A binder for this bacterial urease-associated protein had to complement a chemically mixed surface. The site consisted mostly of loops, in which acidic side chains and histidines lay among prolines, cysteines and a tyrosine, bordered by short stretches of strand and helix. The binder was an antibody Fv, with its heavy chain (HC) and light chain (LC) each numbered sequentially. All structures and binding effects described here were computed, not measured in a laboratory.

Target sequence: MLELRPICEHCAKPLPPEAPDARICSYECTFCAACVEQVLLDVCPNCGGGFAPRPIRPASRLTRHPPATEAIHHPVDPVAHSAFAARSAAGTAE

Starting design: VH: QVQLQQPGAELVKPGASVKLSCKASGYNFTEHIIHWVKQRPGHGLEWIGEIYPESGKTNYNEKIQKKATLTADKSSSTAFMQLSSLTSEDSAVYYCARKSLPRAIGVWGAGTTVTVSS VL: DILLTQSPAILSVSPGERVSFSCRASQSVKIFLHWYQQRTNGSPRLLIKYDDDLESGIPSRFSGSGSGTDFTLSINSVESEDIANYYCQQHRGSRVTFGSGTKLEIK

Predicted starting complex, target first:
């Protein structure tokens, strides 16, 4: 089941289940759209893949299937990320 | 080039406190998480917690008794760990280490050996 | 918390032999498993990130494999300088844990 994580991993911005600016990678790492665009340049710092908008879970489903409560805040070093993103584009993850 | 300097040893009495330093060089100190790790003689590695120096935000290992308080001084590029109410169980090597992508622990200090002795 | 179980506690091999270290996670750590070497009186050294990504400057005889919950570190031809303790580490969520370690000995 898709984890609805409570904050952006980079900047800690709250991302409640209805947040329109939540973005996820294929391993469900979660960032806000501003960080994806301005810091991550559309490359996940954890897997090297892209991002998609996080789907909205209907409010009626949140009682039985609530959002995740664990806050993951692990800011990304921009210089190391730029090098990693360049390697991922060349087919080498780092 | 990236380095974390720690003092080699601290001898302290039971019940006292000690403040361990970790001076960073060769990179932008405020942009990288610093981890702290404990290793008792003959034992494995135990994560104490982490600090993000830009904000001072900390995240501690909730599975162990809290003995540590993590702080960072941006102006001196130094992370600190204060250990309080020391007992013989706190005698260990304490490492500081810098985050590497992705969520790894890349650069380690040489460690500070804390000896709690009466 | 995610428990990491390393086995065996001690591996004893001859120089030039292949050796493998096991790390099992109590739940999936996805790609967030890393391997470290610690020589006697030394600091831990990062060897492998992402379960299989060799850190820069680490000899190519080291490799990683596995997925989800079962991970393996291998040395394809052990050298005397490889005598050390080896630890796995996970950081899938907000908390970091280490395995108990495996000591490599040379016969």
């Amino acid at each position: 089941m898709l984890e609805l994580r409570p904050i952006c991993e980079h900047c800690a911005k709250p991302l409640p289940p209805e947040a329109p600016d939540a973005r996820i990678c294929s391993y469900e790492c979660t960032f806000c759209a501003a960080c994806v665009e301005q810091v991550l340049l559309d490359v996940c710092p954890n897997c090297g893949g892209g991002f998609a908008p996080r789907p909205i879970r209907p409010a009626s489903r949140l009682t039985r299937h609530p959002p995740a409560t664990e806050a993951i805040h692990h800011p990304v070093d921009p210089v190391a990320h730029s090098a990693f993103a360049a390697r991922s584009a060349a087919g080498t993850a780092e | 080039q990236v380095q974390l300097q720690q003092p080699g040893a601290e001898l302290v009495k039971p019940g006292a406190s000690v403040k361990l330093s970790c001076k960073a060089s060769g990179y932008n100190f405020t942009e990288h998480i610093i981890h702290w790790v404990k290793q008792r003689p003959g034992h494995g590695l135990e994560w104490i917690g982490e600090i993000y120096p830009e904000s001072g935000k900390t995240n501690y290992n909730e599975k162990i008794q809290k003995k540590a308080t993590l702080t960072a001084d941006k102006s001196s590029s130094t992370a600190f760990m204060q250990l309080s109410s020391l007992t013989s169980e706190d005698s260990a090597v304490y490492y500081c280490a810098r985050k590497s992508l992705p969520r790894a622990i890349g650069v380690w200090g040489a460690g500070t050996t804390v000896t709690v002795s009466s | 918390d995610i428990l990491l179980t390393q086995s065996p506690a001690i591996l004893s091999v001859s120089p030039g032999e292949r050796v493998s270290f096991s790390c099992r996670a109590s739940q999936s750590v996805k790609i967030f498993l890393h391997w470290y070497q610690q020589r006697t009186n030394g600091s831990p050294r990062l060897l492998i990130k992402y379960d299989d990504d060799l850190e820069s400057g680490i000899p190519s005889r080291f490799s990683g494999s596995g997925s989800g919950t079962d991970f393996t570190l291998s040395i394809n031809s052990v050298e005397s300088e490889d005598i050390a303790n080896y630890y796995c580490q996970q950081h899938r969520g907000s908390r970091v844990t280490f395995g108990s370690g495996t000591k490599l000995e040379i016969k």

## Candidate 1: LC 32, 93 and 94

Swapping LC phenylalanine 32 to leucine, glycine 93 to leucine and serine 94 to tyrosine yielded a binder predicted to grip far less firmly than the starting design. Phe32 in CDR-L1 had rested against target Cys29 and Asn46, while in CDR-L3 Ser94 had hydrogen-bonded to target Glu70 and Gly93 had grazed it. The variant could not be placed reliably, leaving the cause unresolved.

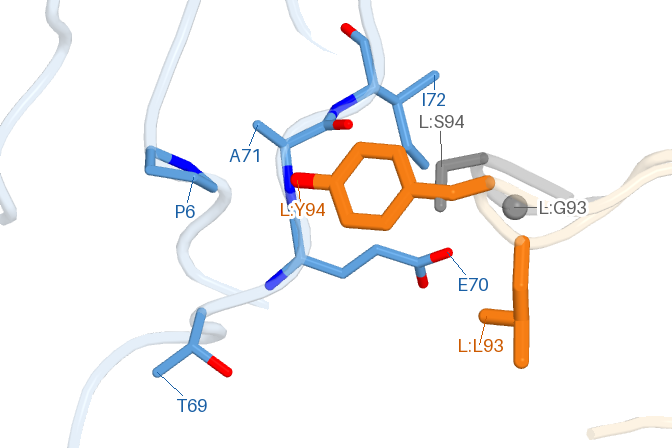
LC serine 94 to tyrosine and glycine 93 to leucine, overlaid on the earlier pose near target Glu70 and Ile72, with old side chains gray, new ones orange and target residues blue. These views use one predicted model apiece and draw its polar contacts as dashes; a bond that most other predictions lack is treated as absent in the text.

## Candidate 2: HC 33, LC 31 and 32

With HC isoleucine 33 to methionine, LC isoleucine 31 to valine and LC phenylalanine 32 to tryptophan, predicted binding ended up worse. HC Ile33 in CDR-H1 had lain against target His74 and Pro75, and LC Ile31 against target Tyr27, Asn46 and Cys47. The swaps preserved hydrophobicity, so shape may have mattered, but the pose was again uncertain.

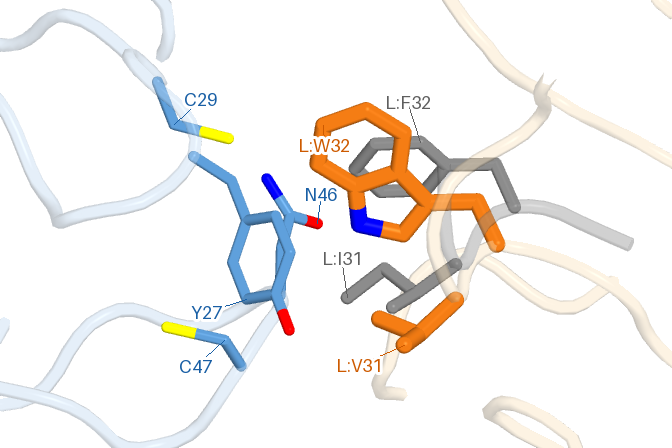
LC phenylalanine 32 to tryptophan and isoleucine 31 to valine, with target Tyr27, Cys29, Asn46 and Cys47.

## Candidate 3: HC 31

The variant carrying HC glutamate 31 to lysine was predicted to associate far more readily, and became the running best. The CDR-H1 glutamate had held a negative charge close to target Asp77, whereas lysine settled against that residue. No salt bridge appeared, so relief of repulsion was the likeliest explanation.

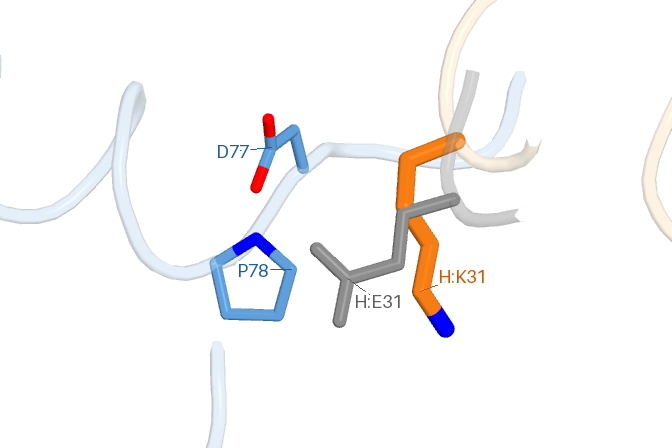
HC glutamate 31 to lysine beside target Asp77 and Pro78.

## Candidate 4: HC 103, LC 53 and 93

Together, HC arginine 103 to asparagine, LC aspartate 53 to serine and LC glycine 93 to serine gave a far weaker predicted grip than the running best. Arg103 in CDR-H3 had touched target Pro45 and His74 and hydrogen-bonded to the backbone of His74 and Pro75; asparagine bonded only to target Asn46. Neither LC swap changed its own contacts, making the lost reach of arginine a plausible, though not isolated, cause.

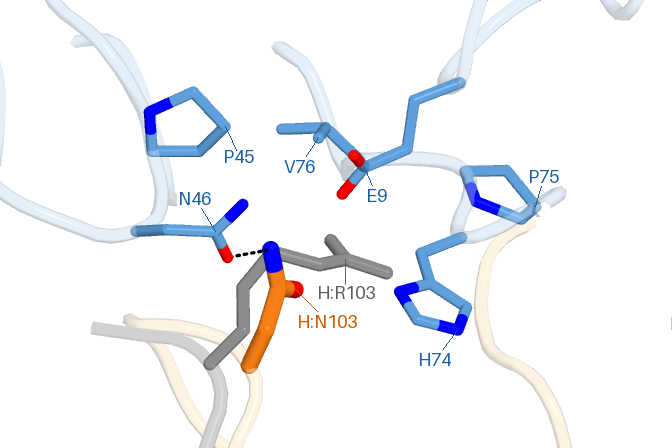
HC arginine 103 to asparagine among target Pro45, Asn46, His74 and Pro75.

## Candidate 5: HC 99

As for HC lysine 99 to threonine, the binder ended up far worse in predicted binding. The CDR-H3 lysine had only brushed target His74, and threonine made no lasting contact. Elsewhere, LC Lys30 and His91 lost hydrogen bonds to target Tyr27 and His74 respectively, while HC Arg103 gained one to His74. The penalty may therefore have been indirect.

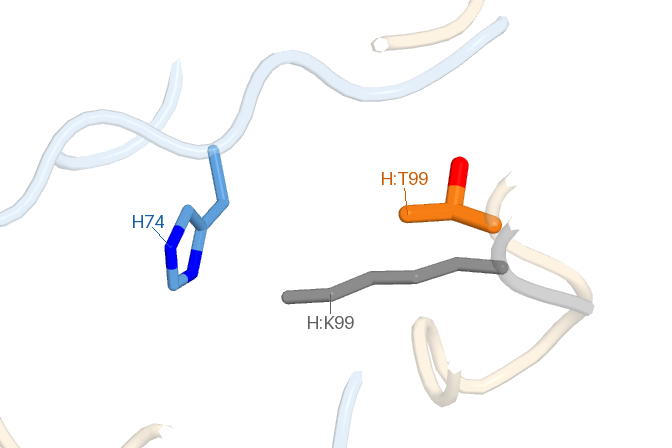
HC lysine 99 to threonine near target His74.

## Candidate 6: LC 50

The LC tyrosine 50 to isoleucine variant was expected to associate about as readily as the running best, which was retained. The CDR-L2 tyrosine had hydrogen-bonded to target Asn46 and leaned on it, whereas isoleucine scarcely reached it. That bond apparently contributed little, as can happen where water is an equally good partner.

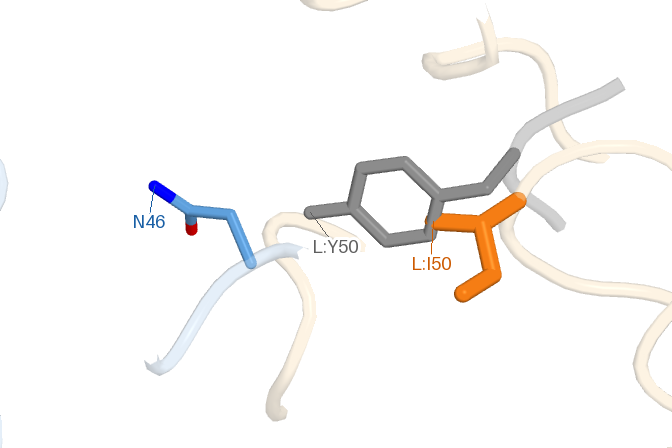
LC tyrosine 50 to isoleucine beside target Asn46.

## Candidate 7: HC 31

Swapping HC lysine 31 to histidine yielded a binder predicted to grip less firmly. Histidine stayed against target Asp77 and even added a hydrogen bond. Since histidine is mostly uncharged at neutral pH, the result suggested that positive charge was worth more here than that bond.

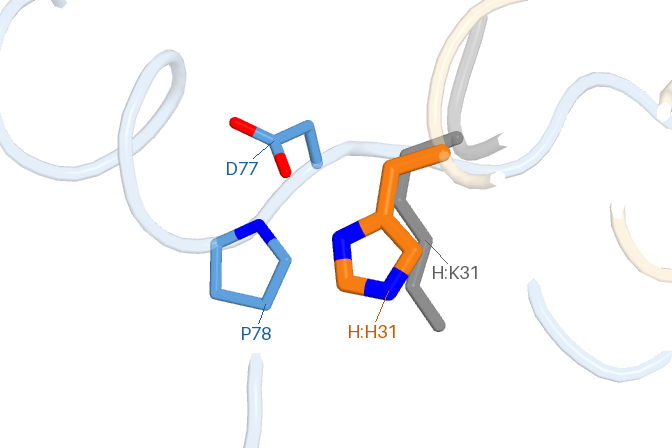
HC lysine 31 to histidine beside target Asp77 and Pro78.

## Candidate 8: HC 31, 32 and 103

With HC lysine 31 to tyrosine, histidine 32 to serine and arginine 103 to proline, modelled binding ended up far worse. Tyr31 left target Asp77 for Val79, and Ser32 in CDR-H1 gave up the histidine's hydrogen bond to Asp77. Proline, which cannot donate hydrogen bonds, exchanged the arginine's contacts for one with target Asn46. Any of these losses could have contributed.

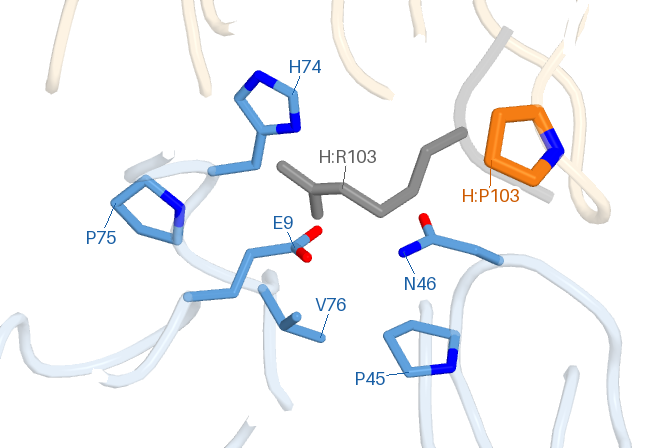
HC arginine 103 to proline among target Pro45, Asn46, His74 and Pro75.

## Candidate 9: HC 99, 101 and 103

The variant combining HC lysine 99 to arginine, leucine 101 to tryptophan and arginine 103 to glutamine was predicted to associate far less readily. Within CDR-H3, Arg99 bonded to the backbone of target Pro75, while Gln103 kept target His74 but lost Pro45 and Pro75. Trp101 retained the leucine's contacts with target His81 and Phe84, trading Ala80 for Pro45. LC His91 also lost its bond to target His74, and no single swap could be blamed.

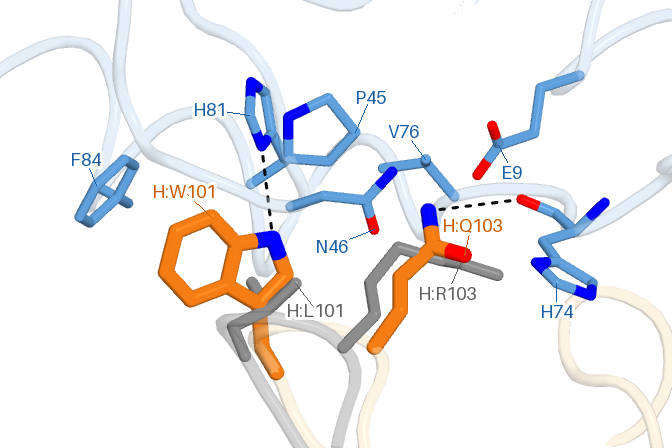
HC arginine 103 to glutamine and leucine 101 to tryptophan, with target Pro45, His74, His81 and Phe84.

## Candidate 10: HC 104, LC 50 and 91

Together, HC alanine 104 to threonine, LC tyrosine 50 to isoleucine and LC histidine 91 to asparagine gave a firmer predicted grip, and all were carried forward. Position 104 in CDR-H3 stayed clear of the target, Ile50 only skimmed target Asn46, and Asn91 in CDR-L3 surrendered a hydrogen bond to target His74. HC Lys57 in CDR-H2 gained a bond to target His73, but the swapped residues' own contacts did not explain the improvement.

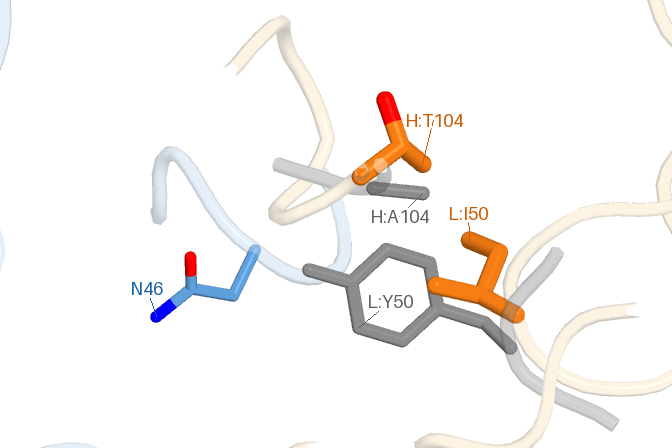
LC tyrosine 50 to isoleucine and HC alanine 104 to threonine, with target Asn46.

## Candidate 11: LC 92

As for LC arginine 92 to lysine, predicted binding ended up about as good as before, and the running best stood. Both CDR-L3 side chains formed a salt bridge with target Glu3, so either cation appeared to serve. Lysine avoided the nearby positive charge of target Arg5, without evident benefit.

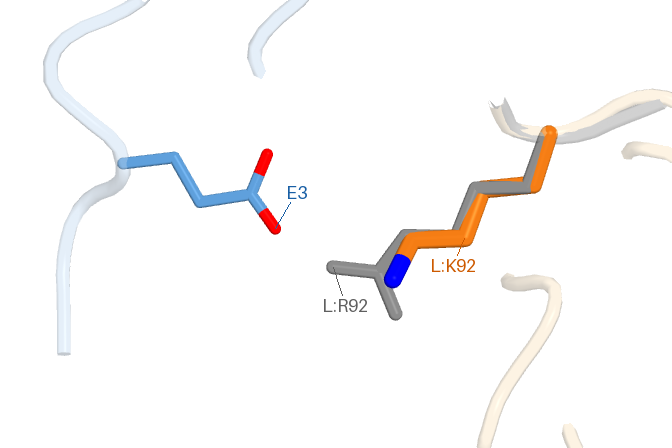
LC arginine 92 to lysine beside target Glu3.

## Candidate 12: HC 34 and 99, LC 92

The variant with HC isoleucine 34 to methionine, HC lysine 99 to threonine and LC arginine 92 to lysine was predicted to associate more readily, and became the running best. Position 34 in CDR-H1 never engaged the target, Thr99 relinquished target His74 and Pro75, and Lys92 now only grazed target Glu3 and Ile72. Meanwhile, HC Arg103 gained a backbone hydrogen bond with target Pro45 and escaped the like charge of Arg5. This rearrangement may have helped, and the earlier cost of Thr99 evidently depended on its surroundings.

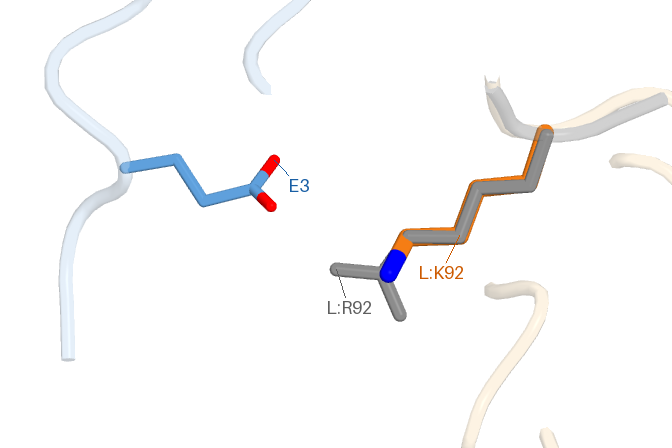
LC arginine 92 to lysine near target Glu3.

## Candidate 13: LC 31

Swapping LC isoleucine 31 to phenylalanine yielded a binder predicted to grip far less firmly. The ring kept target Tyr27 but lost Cys47, and the pose shifted. Despite some new contacts, HC Lys31 and His32 no longer lay against target Asp77, nor HC Ile33 against His74. The larger side chain probably could not fit without displacing the binder.

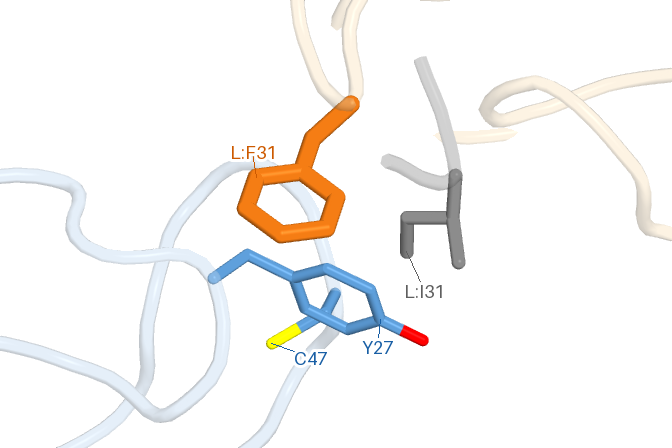
LC isoleucine 31 to phenylalanine beside target Tyr27 and Cys47.

## Candidate 14: HC 102 and 103, LC 32

With HC proline 102 to asparagine, HC arginine 103 to proline and LC phenylalanine 32 to valine, computed binding ended up far worse. Pro102 in CDR-H3 had touched target Phe84, and Phe32 had covered target Tyr27, Cys29 and Asn46. Arg103 had formed a salt bridge with target Glu9 and hydrogen bonds to Pro45, Asn46 and His74. No dependable pose emerged to show which swap mattered.

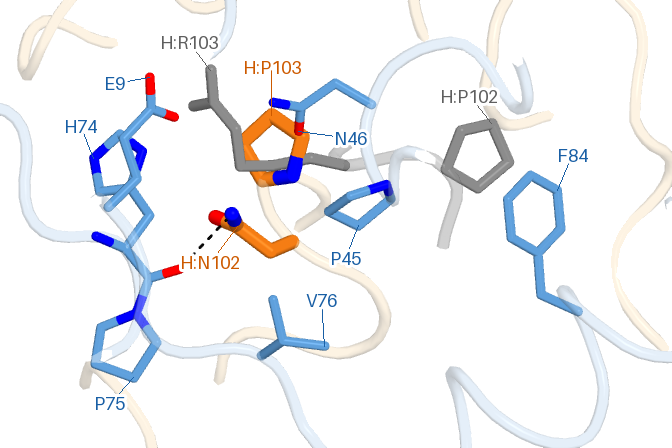
HC arginine 103 to proline and proline 102 to asparagine, with target Glu9, Asn46, His74 and Phe84.

## Candidate 15: HC 52 and 101, LC 50

The variant bearing HC tyrosine 52 to threonine, HC leucine 101 to valine and LC isoleucine 50 to serine was predicted to associate far less readily. Thr52 in CDR-H2 largely withdrew from target Pro75, Val101 kept target Ala80 and Phe84 but lost Pro45 and His81, and position 50 remained marginal. HC Lys57 and Arg103 also lost bonds to target His73 and Asn46 respectively. The smaller side chains plausibly left the interface underfilled.

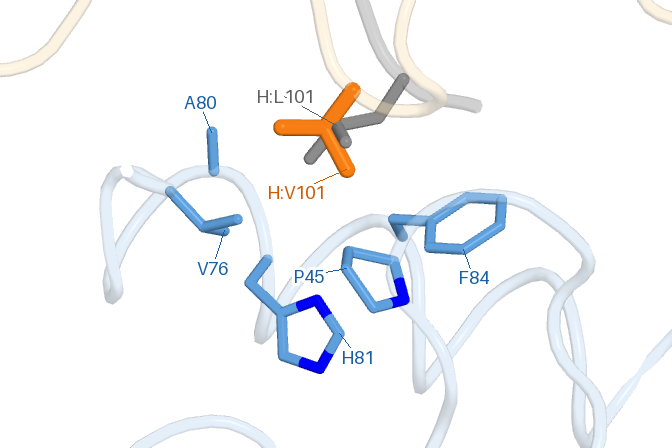
HC leucine 101 to valine among target Pro45, Ala80, His81 and Phe84.

## The resulting design

Candidate 12 was the best overall, with a confidently modelled interface and predicted binding far stronger than at the start. It carried HC Lys31, Met34, Thr99 and Thr104, and LC Ile50, Asn91 and Lys92.

Final design: VH: QVQLQQPGAELVKPGASVKLSCKASGYNFTKHIMHWVKQRPGHGLEWIGEIYPESGKTNYNEKIQKKATLTADKSSSTAFMQLSSLTSEDSAVYYCARTSLPRTIGVWGAGTTVTVSS VL: DILLTQSPAILSVSPGERVSFSCRASQSVKIFLHWYQQRTNGSPRLLIKIDDDLESGIPSRFSGSGSGTDFTLSINSVESEDIANYYCQQNKGSRVTFGSGTKLEIK

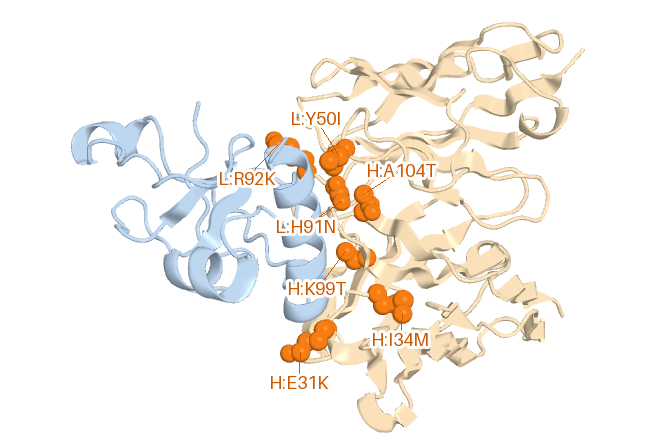
The final complex, with the target pale blue, the binder pale orange and side chains differing from the start as orange spheres.

The predictions most clearly favored a positive side chain at HC 31, facing target Asp77, and a compact hydrophobic one at LC 31, against target Tyr27 and Cys47. Evidence from combined swaps also favored arginine at HC 103, reaching target Glu9, Asn46 and His74, leucine at HC 101 against the target's helix, and phenylalanine at LC 32. In the final model, HC His32 and Lys57 and LC Ser94 supplied hydrogen bonds to target Asp77, His73 and Glu70 respectively, while HC Ile33 and Tyr52 covered His74 and Pro75. LC 50 and 92 tolerated some change, and HC 99 depended on context. The predictions argued against negative charge beside target Asp77, aromatic bulk at LC 31 and, less conclusively, shorter side chains at HC 101 and 103.